# A nanobody against a ChsH2 OB-fold domain

The surface this nanobody covers runs from a group of β-strands, across a methionine-bearing loop, to a short helix and the tail of the chain. It belongs to a ChsH2 C-terminal OB-fold domain-containing protein from Streptomyces.

Target sequence: MGPRGTVTTYCIVNIKAKNLDIEVPYVYAHIALDGADLALHGRIGGIPYDQVRMGLRVEPVWTDGGRHPDHYRPTGEPDADYETYKELL

Starting nanobody (VHH): QVQLVETGGGLVQAGGSLRLSCAASGNIFSINLMGWFRQAPGKQRELVAAINSNRNAPYADSVKGRFTISRDNTKGSVYLQMNSLKPEDTAVYYCAASEGFSLRSEDAYWGRGTQVTVSS

A model of the two together, with the target as the first chain:
Amino acid sequence: MGPRGTVTTYCIVNIKAKNLDIEVPYVYAHIALDGADLALHGRIGGIPYDQVRMGLRVEPVWTDGGRHPDHYRPTGEPDADYETYKELL
Amino acid sequence: QVQLVETGGGLVQAGGSLRLSCAASGNIFSINLMGWFRQAPGKQRELVAAINSNRNAPYADSVKGRFTISRDNTKGSVYLQMNSLKPEDTAVYYCAASEGFSLRSEDAYWGRGTQVTVSS
Repeated sequence: MGPRGTVTTYCIVNIKAKNLDIEVPYVYAHIALDGADLALHGRIGGIPYDQVRMGLRVEPVWTDGGRHPDHYRPTGEPDADYETYKELL
Repeated sequence: QVQLVETGGGLVQAGGSLRLSCAASGNIFSINLMGWFRQAPGKQRELVAAINSNRNAPYADSVKGRFTISRDNTKGSVYLQMNSLKPEDTAVYYCAASEGFSLRSEDAYWGRGTQVTVSS
């Protein structure tokens, strides 16, 4: 259980990269982490890609003993207000 | 490189409408995030609305329900429909674009701005 975050913006990747074993389309997002002046990039999963949106509240998903999350998934919380992440846009 | 040009500003009475347009030229297909900032005299520049390449568009609370941002990815254009204008909307409006995820980065592109004046 790691810190939750907020999707500040994202793009939908429709071109399969040779070095990526991820099925297209997928969502690549900028995620502002709670409790720190820190943001990172990650894949959004656990939601249809056309339902991802700015302000989506997310939590990390871990597989095995990875050093970083496999992806982020929705928490089910209401979307963050624009005013809370606008300075990261 | 990308160049941005705003049009559509002007003088309008309170309650009126204006539509701002921003045309991008150059490497427009690399643009992800676009948005409109505004700056009134004596105030800090504020992001009014943003829109990504998938047309997801958040708004500042002060303009929700009155302003609508839209974009045409094939033309590289972004628009701001401003309805029910108030004197407090008076500002220079700037178009901005980014290839990444922040309009505030040093690499972001900016237009020269267009004046919007709302008279009471």

Every structure and binding outcome here is a prediction from a modelled interface, not a measurement. Each variant is made from the best design so far, called the reference, and compared with it. Numbering is sequential along each chain and follows no antibody scheme. Target residues are marked as such, and all others belong to the binder.

## The binder's loops and the target's tail

Q: True or false: A50P would cost the binder some of its binding.

A: False; it is predicted to gain binding. Ala50 in CDR2 only grazes target Leu89, whereas Pro50 rests against both target Tyr82 and Leu89. The compact, nonpolar ring probably fills space that alanine leaves open. This variant becomes the reference.

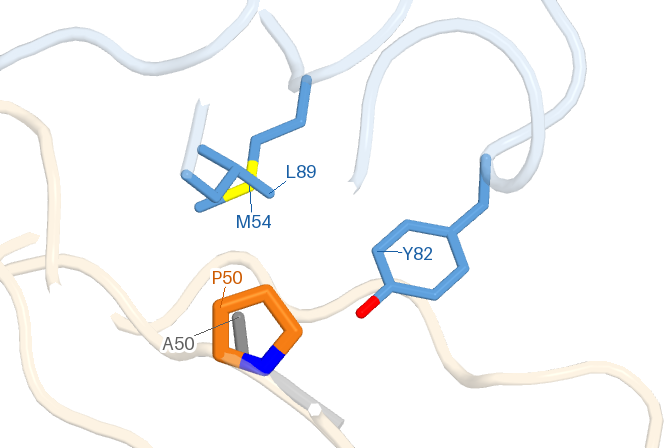
A50P near target Met54, Tyr82 and Leu89, with the old side chain gray, the new one orange and target residues blue. Throughout, dashed lines are the polar contacts of just the one model drawn; the text goes by what most predictions agree on, which may be fewer bonds.

Q: Can R104Y be regarded as beneficial for engaging the target?

A: No, it is predicted to be highly detrimental. Arg104 in CDR3 forms a salt bridge with target Glu87, lies against target Glu87 and Leu89, and hydrogen-bonds to the backbone of target Lys86 and Leu89. The variant cannot be placed reliably, plausibly because tyrosine lacks arginine's charge and multiple hydrogen-bond donors.

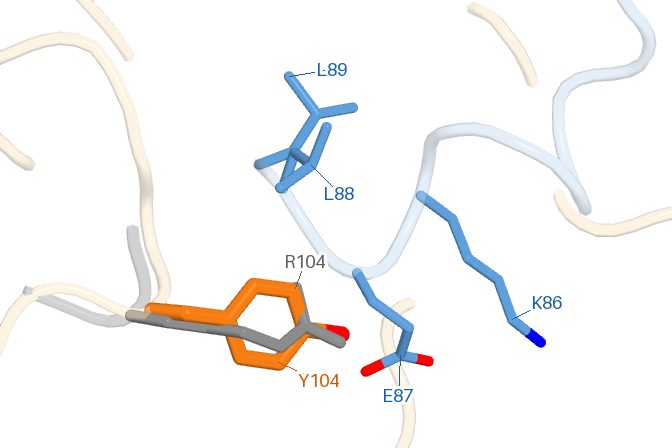
R104Y laid onto the reference pose, near target Lys86, Glu87 and Leu89.

Q: With S53G and Y59W, does the binder become less sticky toward the target?

A: No, it is modelled as about equally sticky. Gly53 gives up serine's faint contact with target Cys11. Tyr59 brushes target Tyr82, while Trp59 leans on target Met54. The two effects may be small or may cancel, and neither mutation is kept.

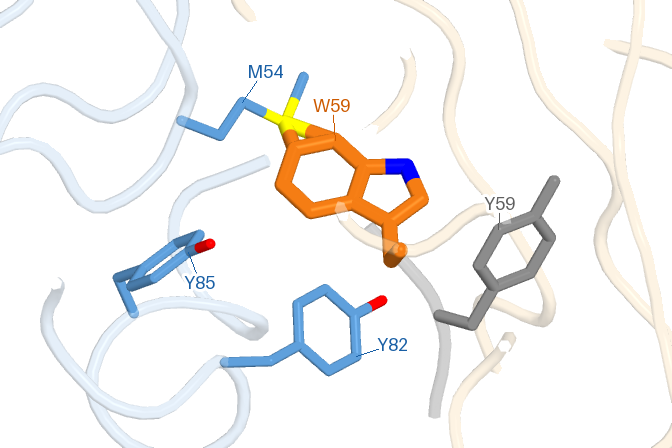
Y59W near target Met54, Tyr82 and Tyr85.

Q: What would you expect P50K with N54K to do to binding strength, if anything?

A: Weaken it greatly, the prediction says. Pro50 sits against target Tyr82 and Leu89, while Asn54 hydrogen-bonds to target Tyr10 and touches target Ile12. No dependable pose emerges with the lysines. Long, charged side chains probably suit these largely nonpolar neighbours poorly, though either mutation could be responsible.

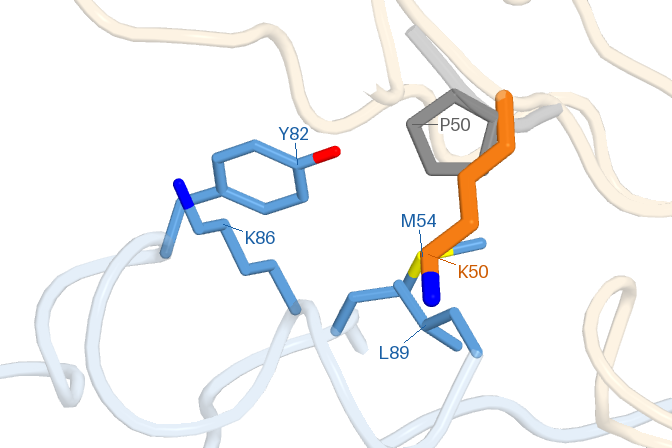
P50K laid onto the reference pose, near target Met54, Tyr82, Lys86 and Leu89.

## CDR3 across the strands and helix

Q: Does F101N leave the target bound more firmly than the reference does?

A: No, far less firmly in the model. Phe101 nestles among target Thr9, Tyr10, Cys11, Tyr28, His30 and His41, all on strands. A small, polar asparagine is unlikely to cover that broad patch, and the variant finds no convincing placement.

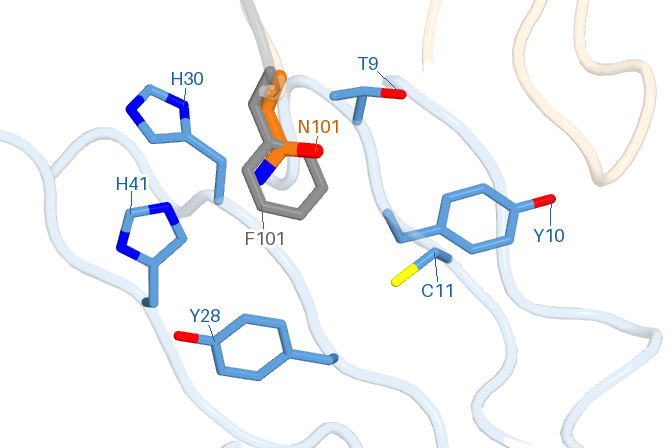
F101N laid onto the reference pose, among target Thr9, Tyr10, Cys11, Tyr28, His30 and His41.

Q: True or false: the R104V variant would outperform the reference in binding.

A: False; it is predicted to underperform by a wide margin, and its pose is uncertain. Short, uncharged valine can reproduce neither arginine's salt bridge to target Glu87 nor its hydrogen bonds to the target backbone. Together with R104Y, this suggests that nonpolar contact cannot replace those interactions.

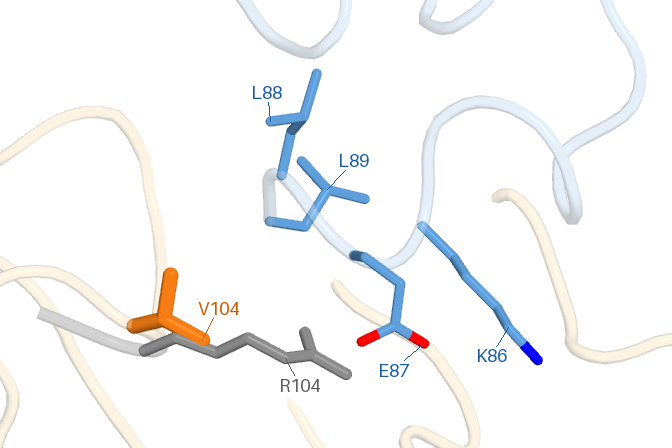
R104V laid onto the reference pose, near target Lys86, Glu87 and Leu89.

Q: True or false: F101I would cost the binder some of its binding.

A: True, predicted binding is lost, though less severely than with F101N. Again there is no trustworthy pose. Isoleucine keeps the position hydrophobic, but phenylalanine's flat ring probably fits better against target Tyr28, His30 and His41.

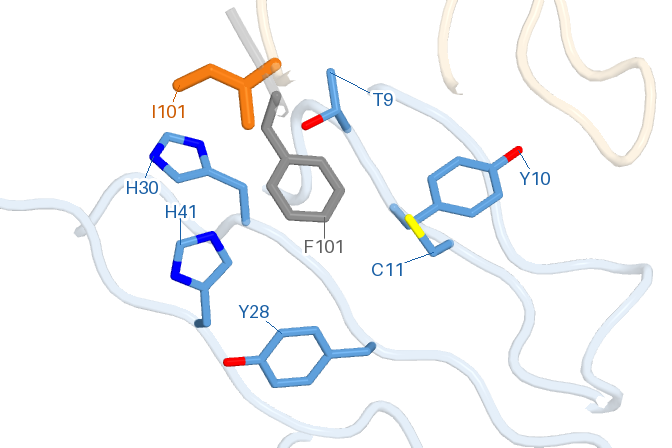
F101I among target Thr9, Tyr10, Cys11, Tyr28, His30 and His41.

## The nonpolar patch and the loop margins

Q: Can P58V be regarded as beneficial for engaging the target?

A: Yes, the computed benefit is large. Proline and valine at this CDR2 position both contact target Met54 and Tyr82, but Asn52 gains a hydrogen bond to target Thr9. Valine may fit the patch better, or removing proline's backbone constraint may let the loop settle. The reference now carries A50P and P58V.

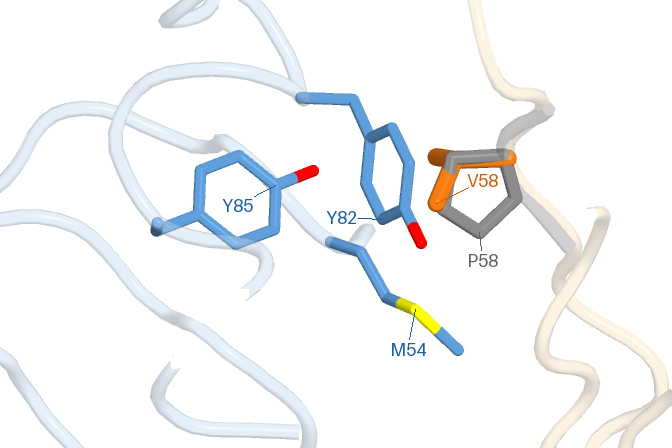
P58V near target Met54, Tyr82 and Tyr85.

Q: With I31L, does the binder become less sticky toward the target?

A: No, it is predicted to be about as sticky. Neither side chain at this CDR1 position keeps in contact with the target. Nearby Leu33 picks up contact with target Leu89, to no clear advantage, and Ile31 stays.

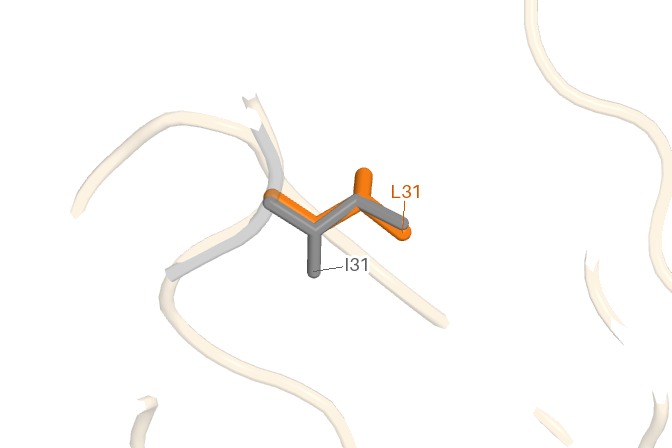
I31L, with no target residue close enough to draw.

Q: What would you expect N32F with L33Y to do to binding strength?

A: They are expected to weaken it sharply. Asn32 skims target Tyr10 and Cys11, and Leu33 rests on target Thr9. The variant has no reliable pose. Two aromatic rings may crowd CDR1 against the strand, but their separate effects are unknown.

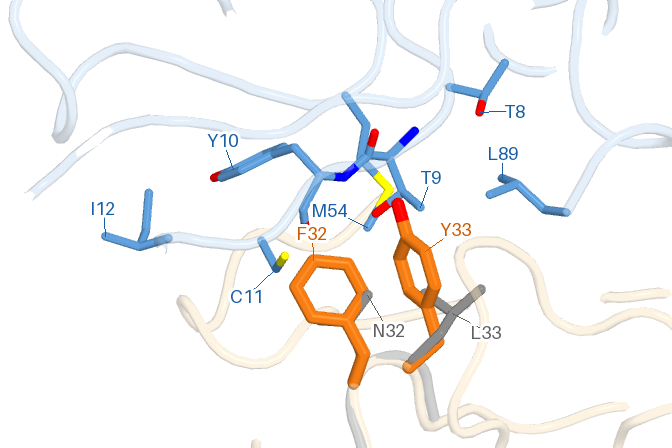
N32F and L33Y laid onto the reference pose, near target Thr9, Tyr10, Cys11 and Leu89.

Q: Does E99L leave the target bound more firmly than the reference does?

A: No, about as firmly, by prediction. Neither Glu99 nor Leu99 in CDR3 makes a lasting target contact, which may be why removing the charge matters so little. The mutation is not carried forward.

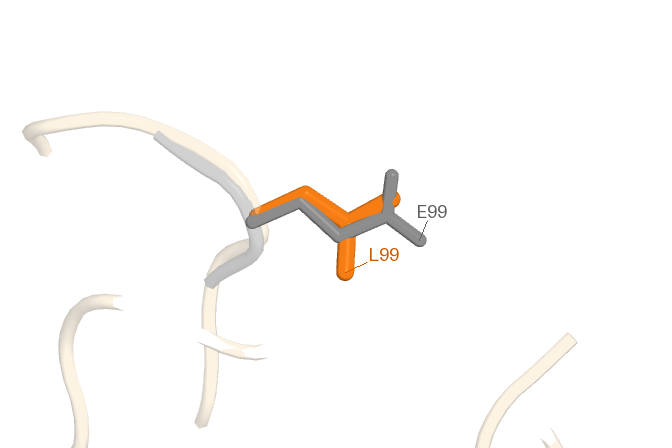
E99L, with no target residue near enough to show.

Q: True or false: the L103H variant would outperform the reference in binding.

A: False; its predicted binding falls far short, with no settled pose. Leu103 makes only glancing contact with target Leu89, so the contacts do not explain a loss this large. Leucine might help shape CDR3 between Phe101 and Arg104.

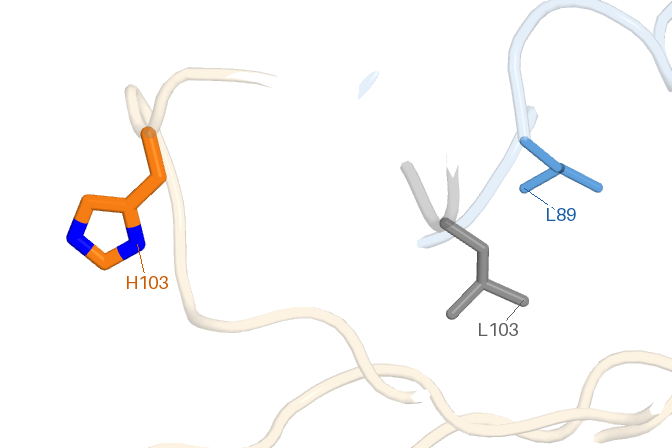
L103H laid onto the reference pose, near target Leu89.

Q: True or false: L33V would cost the binder some of its binding.

A: True, and the predicted loss is large. Leu33 reaches target Thr9, while the shorter valine has no steady partner. Leu47 and Pro50 also lose contact with target Tyr82, and the Asn52 hydrogen bond to target Thr9 gives way to one with target Tyr10. Pro50 gains contact with target Met54, and the Phe101 backbone bonds to target Thr9, apparently without compensating. Leucine's length may help seat the whole interface.

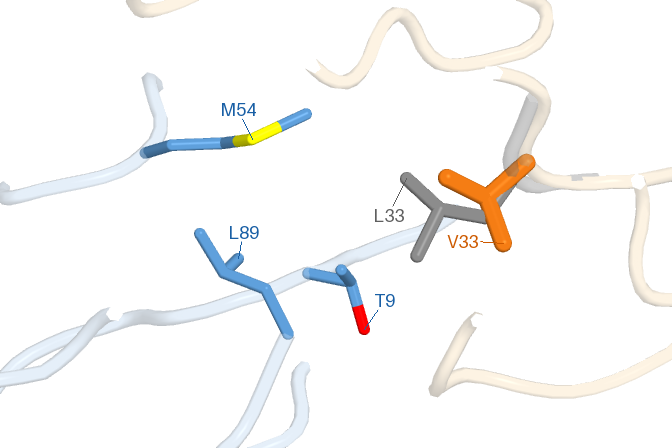
L33V near target Thr9, Met54 and Leu89.

## CDR2 between strand and helix

Q: Can P50A with V58H be regarded as beneficial for engaging the target?

A: No, the pair is computed to be very detrimental. Pro50 and Val58 together cover target Met54, Tyr82 and Leu89, and the variant cannot be positioned with confidence. Alanine undoes an earlier gain and histidine brings a polar ring to the patch, so both may contribute.

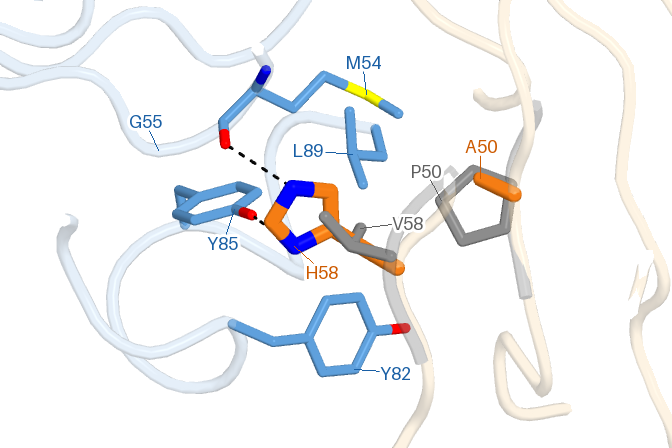
P50A and V58H near target Met54, Tyr82, Tyr85 and Leu89.

Q: With P50M, does the binder become less sticky toward the target?

A: Yes, much less sticky in the prediction. Proline fits against target Tyr82 and Leu89, whereas methionine yields no credible pose. Being nonpolar is apparently not enough here, and the site seems to favor a compact, rigid residue.

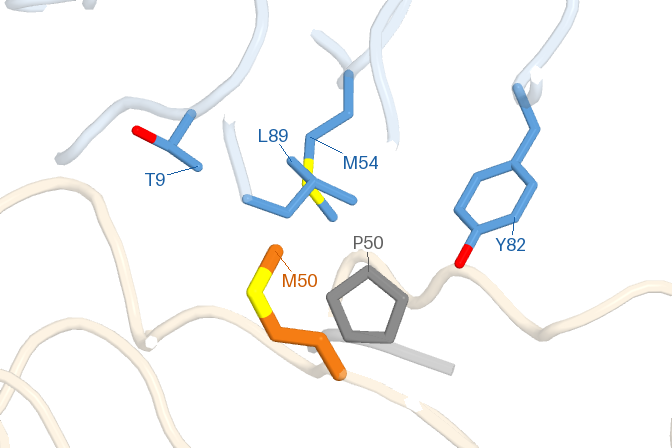
P50M near target Thr9, Met54, Tyr82 and Leu89.

Q: What would you expect Y59G to do to binding strength, if anything?

A: It is predicted to weaken it. Tyrosine and glycine both just brush target Tyr82, so the contacts offer no explanation. Since tryptophan is tolerated alongside S53G, a large side chain may support the local fold where glycine loosens it.

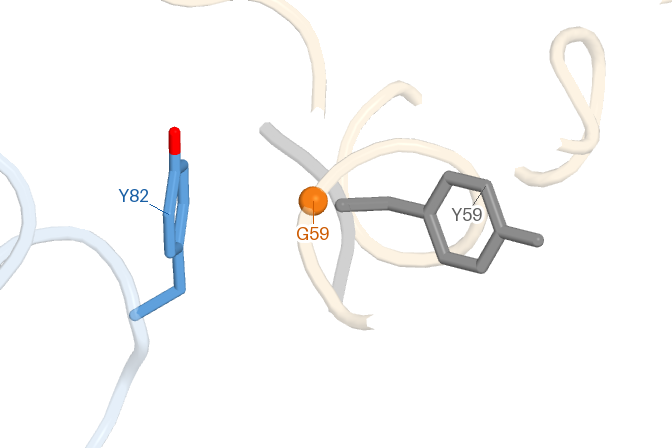
Y59G near target Tyr82.

Q: Do N52L and V58W leave the target bound more firmly than the reference does?

A: No, far less firmly, as modelled. Leu52 lies against target Thr9, Tyr10 and Met54, without asparagine's hydrogen bonds to the first two. Trp58 keeps valine's partners and adds a hydrogen bond to target Tyr85. Phe101 and Ser102 gain hydrogen bonds to target Thr9 and Leu88, respectively. However, the Leu47 backbone loses its bond to target Tyr82, and Pro50 parts from target Leu89. The pair may shift how the binder sits on the helix.

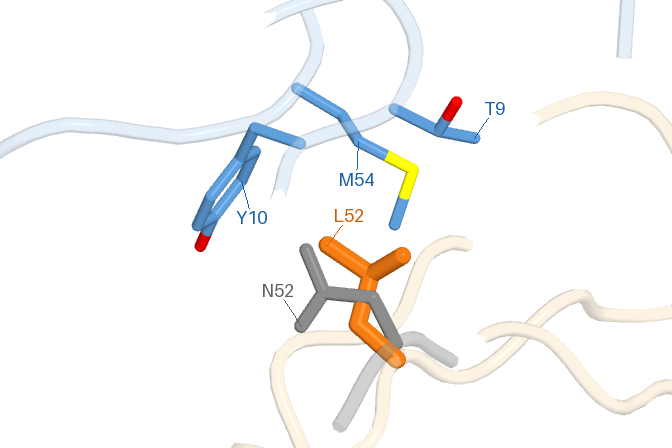
N52L, from the variant with V58W, near target Thr9, Tyr10 and Met54.

Q: True or false: the variant with N52L and E106S would outperform the reference in binding.

A: True, it is predicted to outperform it. Leu52 again trades hydrogen bonds for nonpolar contact along target Thr9, Tyr10 and Met54. Position 106 has no steady target contact before or after. Asn32 gains a hydrogen bond to the backbone of target Tyr10, and the Phe101 backbone gains one to target Thr9. Pro50 exchanges target Tyr82 for target Met54, and Arg104 stops resting on target Leu89.

Neither mutation is tested alone, so neither takes the credit, although the result points to bulky Trp58 as the likely problem in the previous variant. Both N52L and E106S enter the reference.

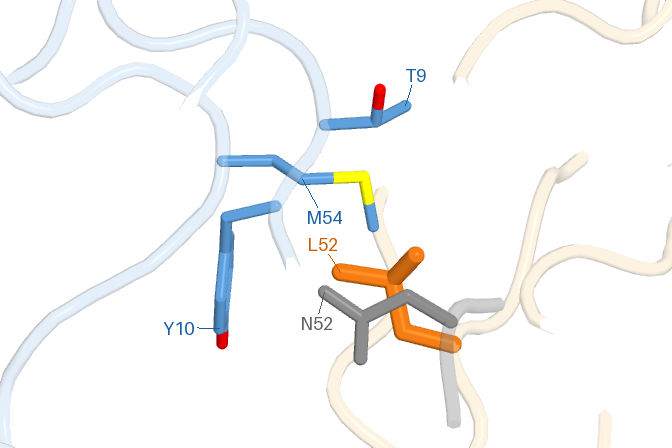
N52L, from the variant with E106S, near target Thr9, Tyr10 and Met54.

Q: True or false: V58P would cost the binder some of its binding.

A: True, much of the predicted binding is lost. Proline still meets target Met54 and Tyr82, and Pro50 and Arg104 regain contact with target Tyr82 and Leu89, respectively. But Asn56 no longer rests on target Tyr10, and Ser102 loses a hydrogen bond to the backbone of target Leu89. Valine thus beats proline in two backgrounds, perhaps by letting other residues sit better.

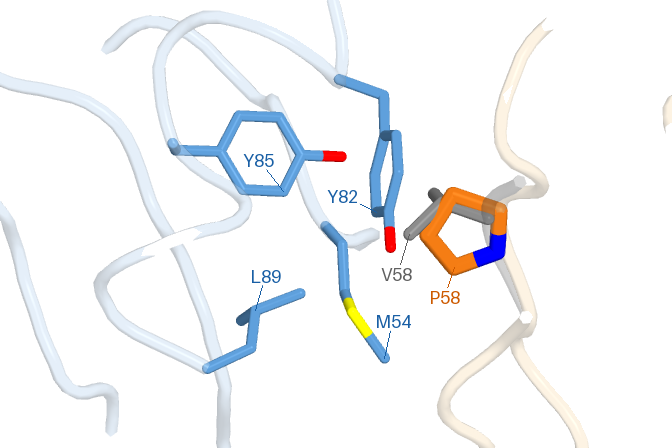
V58P near target Met54, Tyr82, Tyr85 and Leu89.

## The whole interface

The best design carries A50P, N52L, P58V and E106S. Its predicted binding is far better than that of the starting nanobody, and its interface is modelled with confidence.

Final sequence: QVQLVETGGGLVQAGGSLRLSCAASGNIFSINLMGWFRQAPGKQRELVAPILSNRNAVYADSVKGRFTISRDNTKGSVYLQMNSLKPEDTAVYYCAASEGFSLRSSDAYWGRGTQVTVSS

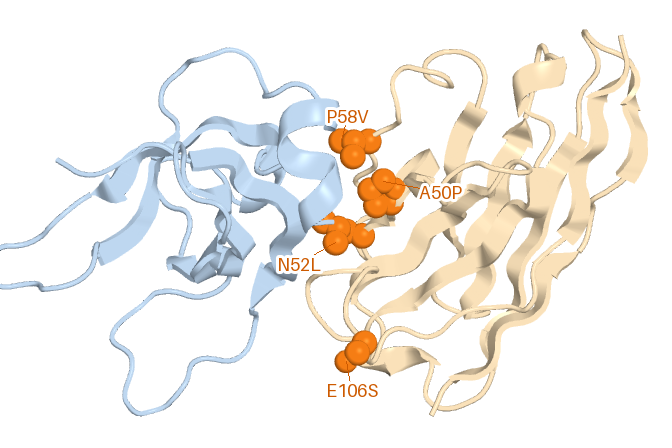
The final complex, with the target pale blue, the binder pale orange and the side chains that differ from the start as orange spheres.

In CDR3, the predictions favor an aromatic Phe101 on the target's strands and a positively charged Arg104 that pairs with target Glu87 and bonds to the nearby backbone. Over target Met54 and Tyr82, they favor the compact, nonpolar Pro50 and Val58. Beside target Thr9, they favor the reach of Leu33, and Leu52 when it comes with Ser106. Tyr59 and Leu103 are worth keeping despite their slight contacts, while positions 31 and 99 tolerate leucine.

The predictions argue against removing the ring at 101 or the arginine at 104, shortening residue 33, and placing a long side chain at 50, proline at 58 or glycine at 59. Aromatic rings at 32, 33 and 58 and lysine at 54 also look unfavorable, though that evidence comes only from paired mutations.